A nanobody against a TusA family sulfurtransferase

The starting design is a 126-residue nanobody that rests its CDR2 and CDR3 loops against a sulfurtransferase TusA family protein from Synechococcaceae. Every structure and every effect on binding described here is computed, not measured.

Target sequence: MNAAVPAASGGGDQTPEEAPEQIAIAACLDLVGTPCPLNFIRTRLALERIPDGAWLQVDLDPGEPLTMVSQGIAADGHGLRQAARNDGSVRLWIRRHGA

Starting nanobody, numbered sequentially rather than by an antibody scheme: DVQLVESGGGLVQAGGSLRVSCAASGRTSLVDSFGWFRQAPGKEREFVAAILVDIGSTYYADSVKGRFTISRDSAKNTVYLQMNSLKPEDTAVYYCAANRNNGLVSLDEAKDYAYWGQGTQVTVSS

In CDR3, G103, V105 and L107 form backbone hydrogen bonds with target D30, C28 and A26, running along a strand and the loop before it. Binder L104 lies against target L29 and A46. In CDR2, L52, I55 and Y59 cover target A24, I25, A26, C28 and W93 between them. Binder S57 hydrogen-bonds to the backbone of target I23 and I25, and binder D54 forms a salt bridge with target R91.

The first round sets S33A + N101R against the starting design, and the predicted advantage goes to the start. CDR1 position 33 has no steady contact either way. In CDR3, N101 grazes target C28, whereas arginine forms a salt bridge with target D30 but nears the like charges of R85 and R91. Binder D54 gains a bridge to R85, and binder S57 stops packing against I25. The new bridges bring no net benefit, though neither swap can be blamed individually.

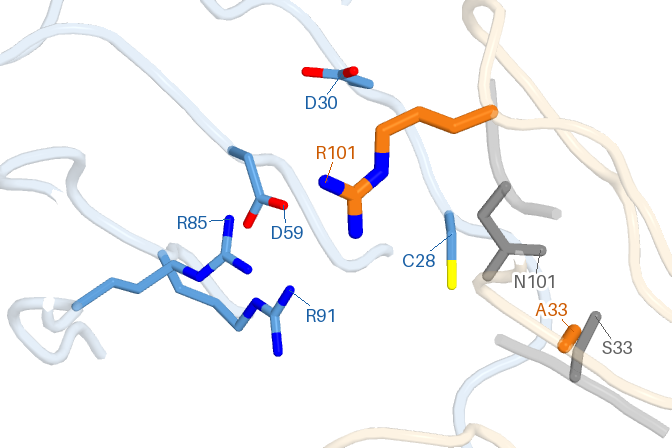
S33A + N101R near target C28, D30, D59, R85 and R91, with old side chains gray, new ones orange and target residues blue. These views use one predicted model apiece and draw its polar contacts as dashes; the text follows the consensus of the predictions, so the two can differ.

Consider next S106V, which is predicted to improve binding. This CDR3 serine only brushes target A26 and A27, while valine settles against A27 on the strand and R49 on a helix. Its branched, nonpolar side chain probably suits the alanine methyl group and the hydrocarbon stem of the arginine. S106V is carried forward.

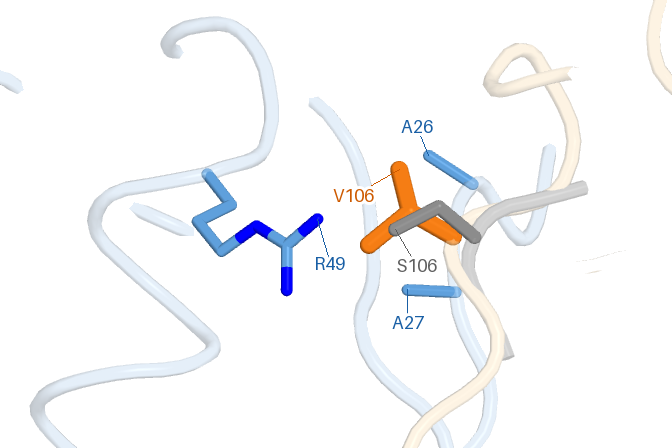
S106V beside target A26, A27 and R49.

The binder with I55F is expected to bind less avidly than the best design so far. In that design, the CDR2 isoleucine lightly touches target I25, Q57, R91 and W93. Phenylalanine leans instead on P20 and R91, suggesting that the larger, flat ring fits the original spot less well.

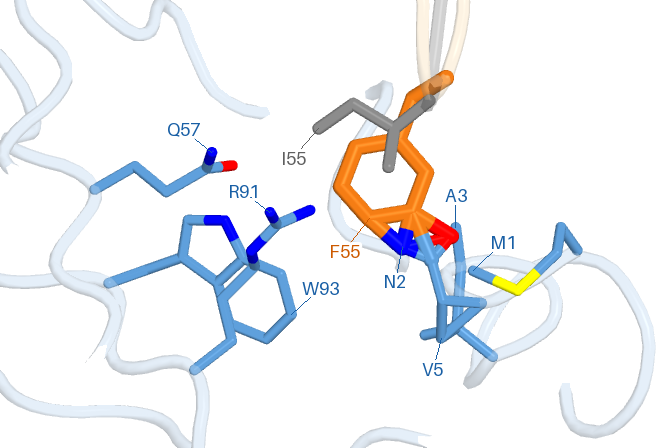
I55F with target Q57, R91, W93 and residues of the target's N-terminus.

With L52M, the binder likely ranks below the best design so far in modelled binding. Both CDR2 side chains lie against target I25 and C28, so the contacts do not explain the loss. Methionine's greater flexibility may make it costlier to hold in place.

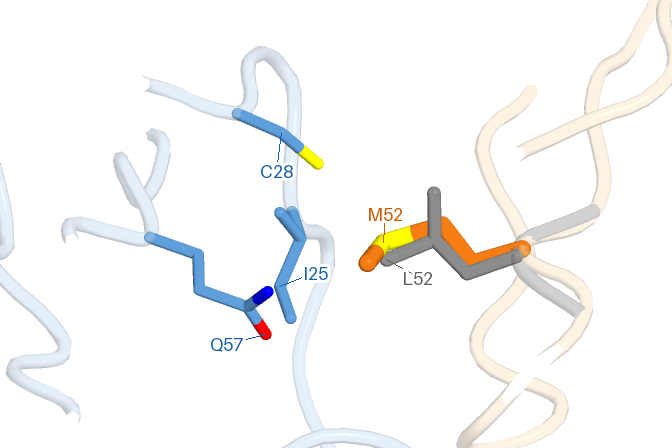
L52M beside target I25, C28 and Q57.

From what the model says, S57M likely diminishes binding by a large margin. The CDR2 serine hydrogen-bonds to the backbone of target I23 and nestles against I25. With methionine, the model cannot place the binder reliably, so there are no new contacts to read. A long, nonpolar side chain may be unsuitable so close to exposed backbone.

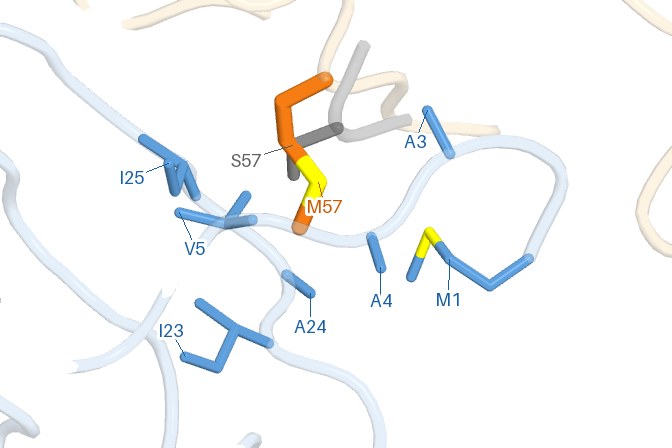
S57M with target I23, A24, I25 and residues of the target's N-terminus.

Between Y59P + L107I and the best design so far, the computed advantage lies with the latter. Binder Y59 covers target A24, I25 and A26, but proline merely skims A24 and I25. Isoleucine at 107 preserves the backbone bond and packing with A26, and binder S57 adds a bond to the I25 backbone. Losing the aromatic ring is a plausible cause, though the swaps are not separated.

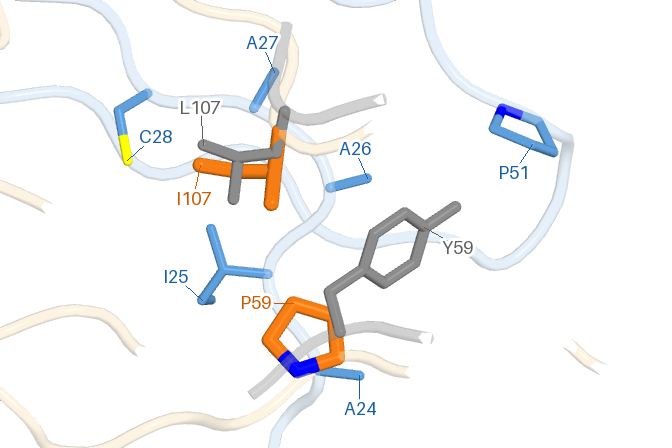
Y59P + L107I along target A24 to C28, with P51.

The next round brings E109D, which tends to leave predicted binding alone. Either acid at this CDR3 position forms a salt bridge with target R49, so the pairing appears to tolerate a shorter side chain. Binder K111 also ceases to sit near the like charge of R49, without evident benefit. E109 stays.

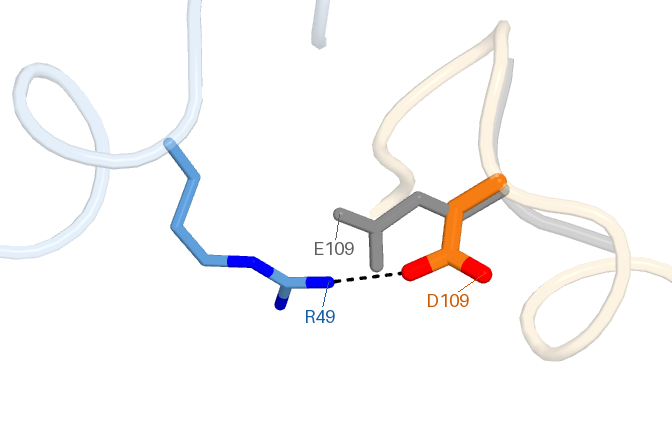
E109D beside target R49.

A binder carrying Y59H + D112I should, by the model, bind less avidly than the best design so far. Histidine keeps contact with target I25 and A26 but gives up A24. In CDR3, isoleucine loses the aspartate's faint contact with target R49, while binder L107 gains packing against I25. A smaller ring at 59 may again be costly, but so may removing an acid near R49.

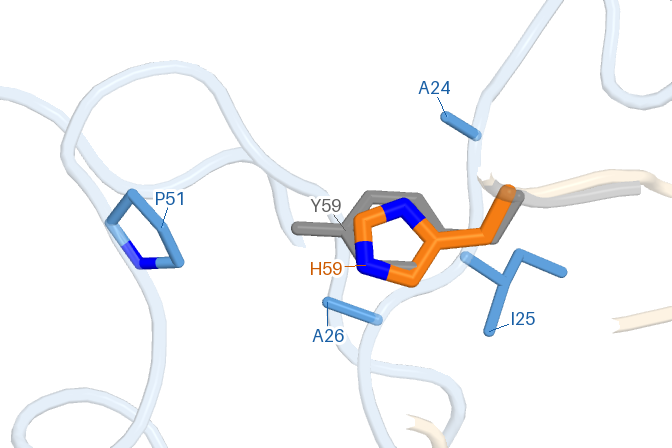
Y59H beside target A24, I25, A26 and P51.

With G103Q + V106R, predicted binding falls far below that of the best design so far. Glutamine retains the backbone bond to target D30 and adds a hydrogen bond to R42. Arginine at 106 touches target R49 and bonds to its backbone, but abandons valine's contact with A27. That lost packing, a positive charge beside R49, or strain from replacing a flexible glycine could each outweigh the added bonds.

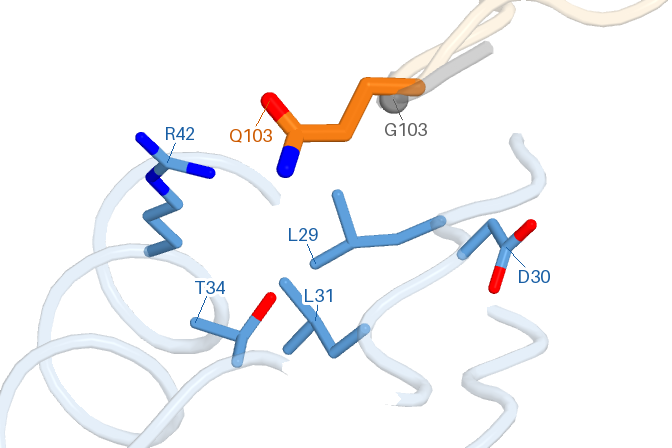
G103Q near target L29, D30, L31, T34 and R42.

According to the model, L30I + N101L likely enhances binding. Binder position 30, in CDR1, has no steady contact before or after. At 101, asparagine rests on target D30 in the best design so far, and leucine moves onto C28, a good nonpolar partner. That contact is the more visible explanation, but an indirect contribution from L30I cannot be excluded. Both swaps are carried forward.

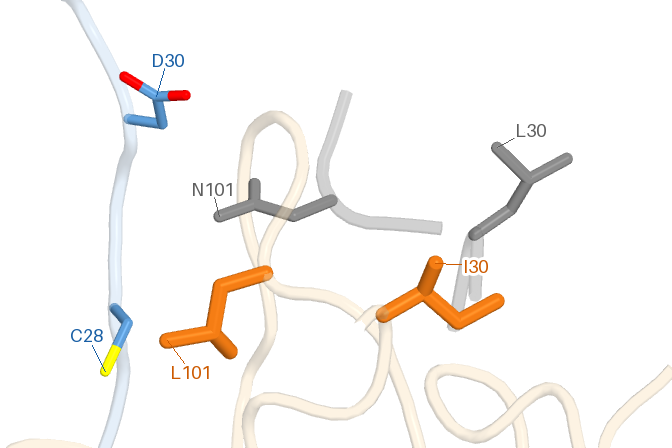
L30I + N101L, with target C28 and D30.

N102R versus the best design so far is a predicted tie. Neither side chain at this CDR3 position holds a steady contact with the target, which probably explains why the added charge matters so little. N102 is retained.

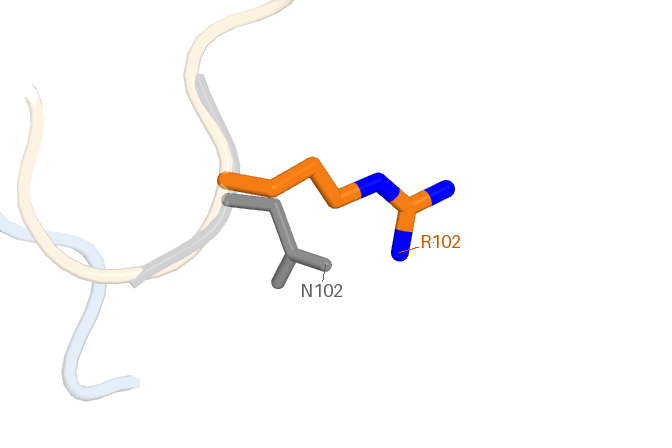
N102R, with no target residue close enough to be drawn.

Now take D32N + L101R, which leaves computed binding about where it was. The pose shifts, and the new CDR1 asparagine grazes target C28, where aspartate had no steady contact. Arginine trades leucine's packing against C28 for salt bridges with target D30 and D59, while approaching R85 and R91. Attraction may be offset by repulsion and lost packing, and the pair is not adopted.

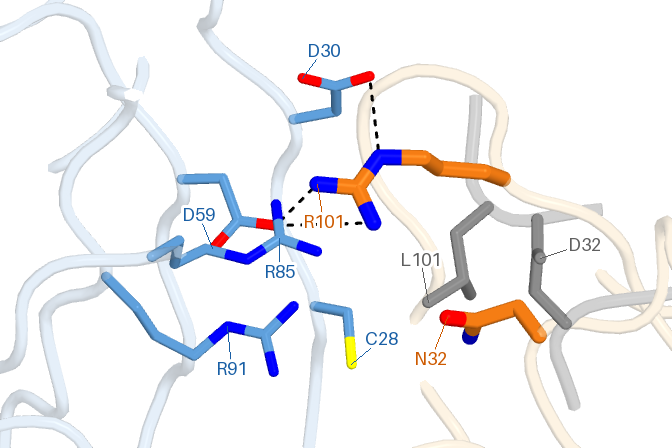
D32N + L101R among target C28, D30, D59, R85 and R91.

The binder with L101R + N102R is expected to bind about as avidly as the best design so far. R101 leaves target C28, lies against D30 and bridges to D59, again near R85 and R91. Binder R102 only brushes D30. Since N102R alone is neutral, arginine and leucine appear roughly equivalent at 101 in this background. Neither swap is kept.

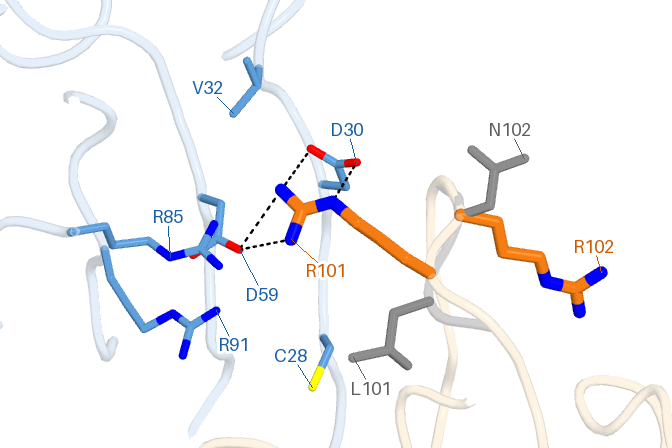
L101R + N102R near target C28, D30, V32, D59, R85 and R91.

With D54E + L101R, the binder likely stands alongside the best design so far in predicted binding. The longer CDR2 acid bridges to target R85 as well as R91. R101 again exchanges C28 for contact with D30 and a bridge to D59, close to both target arginines. On this exposed patch of mixed charge, extra salt bridges may barely repay the cost of shedding water. D54 and L101 remain.

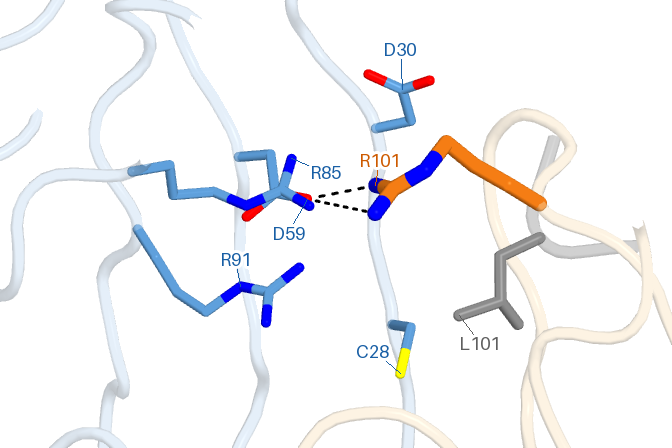
L101R among target C28, D30, D59, R85 and R91.

The model suggests that V53N + K111W has little effect on binding. CDR2 position 53 makes no steady contact in either form. In CDR3, tryptophan removes lysine's positive charge from the vicinity of target R49 but scarcely touches that residue. The repulsion seems minor, and the swaps are left behind.

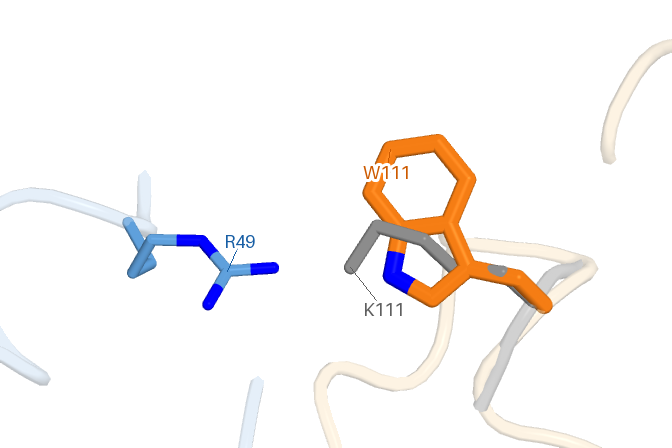
K111W beside target R49.

S57D against the best design so far comes out as a computed tie. Serine bonds to the backbone of target I23, while aspartate bonds to that of I23, A24 and I25 and packs against I25. Binder T58 adds a backbone hydrogen bond to target Q22. Unlike methionine, a short polar residue appears to fit here, though the cost of partly burying a charge may cancel the extra bonds. S57 stays.

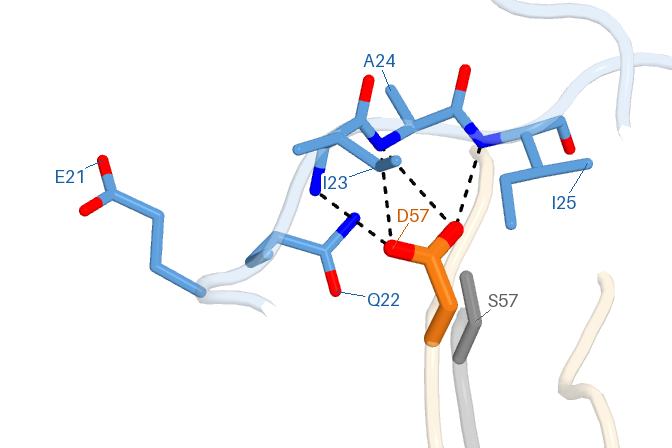
S57D along target E21, Q22, I23, A24 and I25.

The best design overall carries L30I + N101L + S106V. It is predicted to bind far better than the start, and its interface is modelled with confidence.

Final nanobody: DVQLVESGGGLVQAGGSLRVSCAASGRTSIVDSFGWFRQAPGKEREFVAAILVDIGSTYYADSVKGRFTISRDSAKNTVYLQMNSLKPEDTAVYYCAANRLNGLVVLDEAKDYAYWGQGTQVTVSS

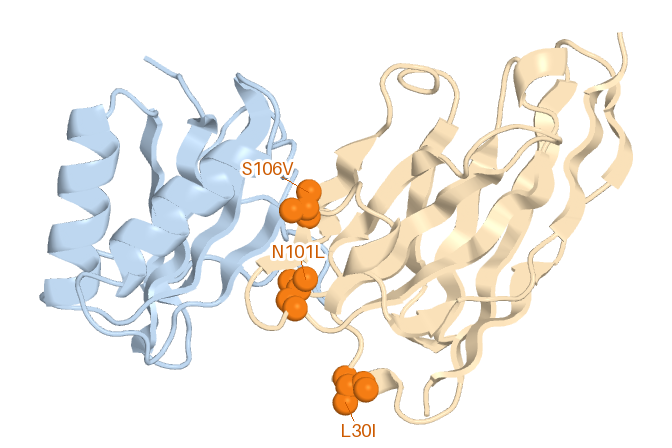
The final complex, with the target pale blue, the binder pale orange and the side chains that differ from the start as orange spheres.

The predictions favor a binder that follows the target's backbone from A26 to D30 and covers the nonpolar surface alongside it. Binder G103, V105 and L107 supply the backbone bonds, with L104 against target L29 and A46. The one isolated gain comes from a compact, nonpolar valine at 106, against target A27 and R49. Leucine at 101 suits target C28, although its gain is shared with L30I and arginine can match it in the later designs.

In CDR2, the predictions favor leucine at 52 over target I25 and C28, isoleucine rather than phenylalanine at 55, and a short polar residue at 57 beside the target's loop backbone. Tyrosine at 59 is worth keeping over target A24 to A26, though its replacements are tried only in pairs. Either acid appears to serve at 54, facing target R91, and at 109, facing R49. The changes most worth avoiding are methionine at 57 and the combination G103Q + V106R. Throughout, added salt bridges and hydrogen bonds bring no clear predicted gain, whereas both improvements come with new nonpolar packing along the target's strand.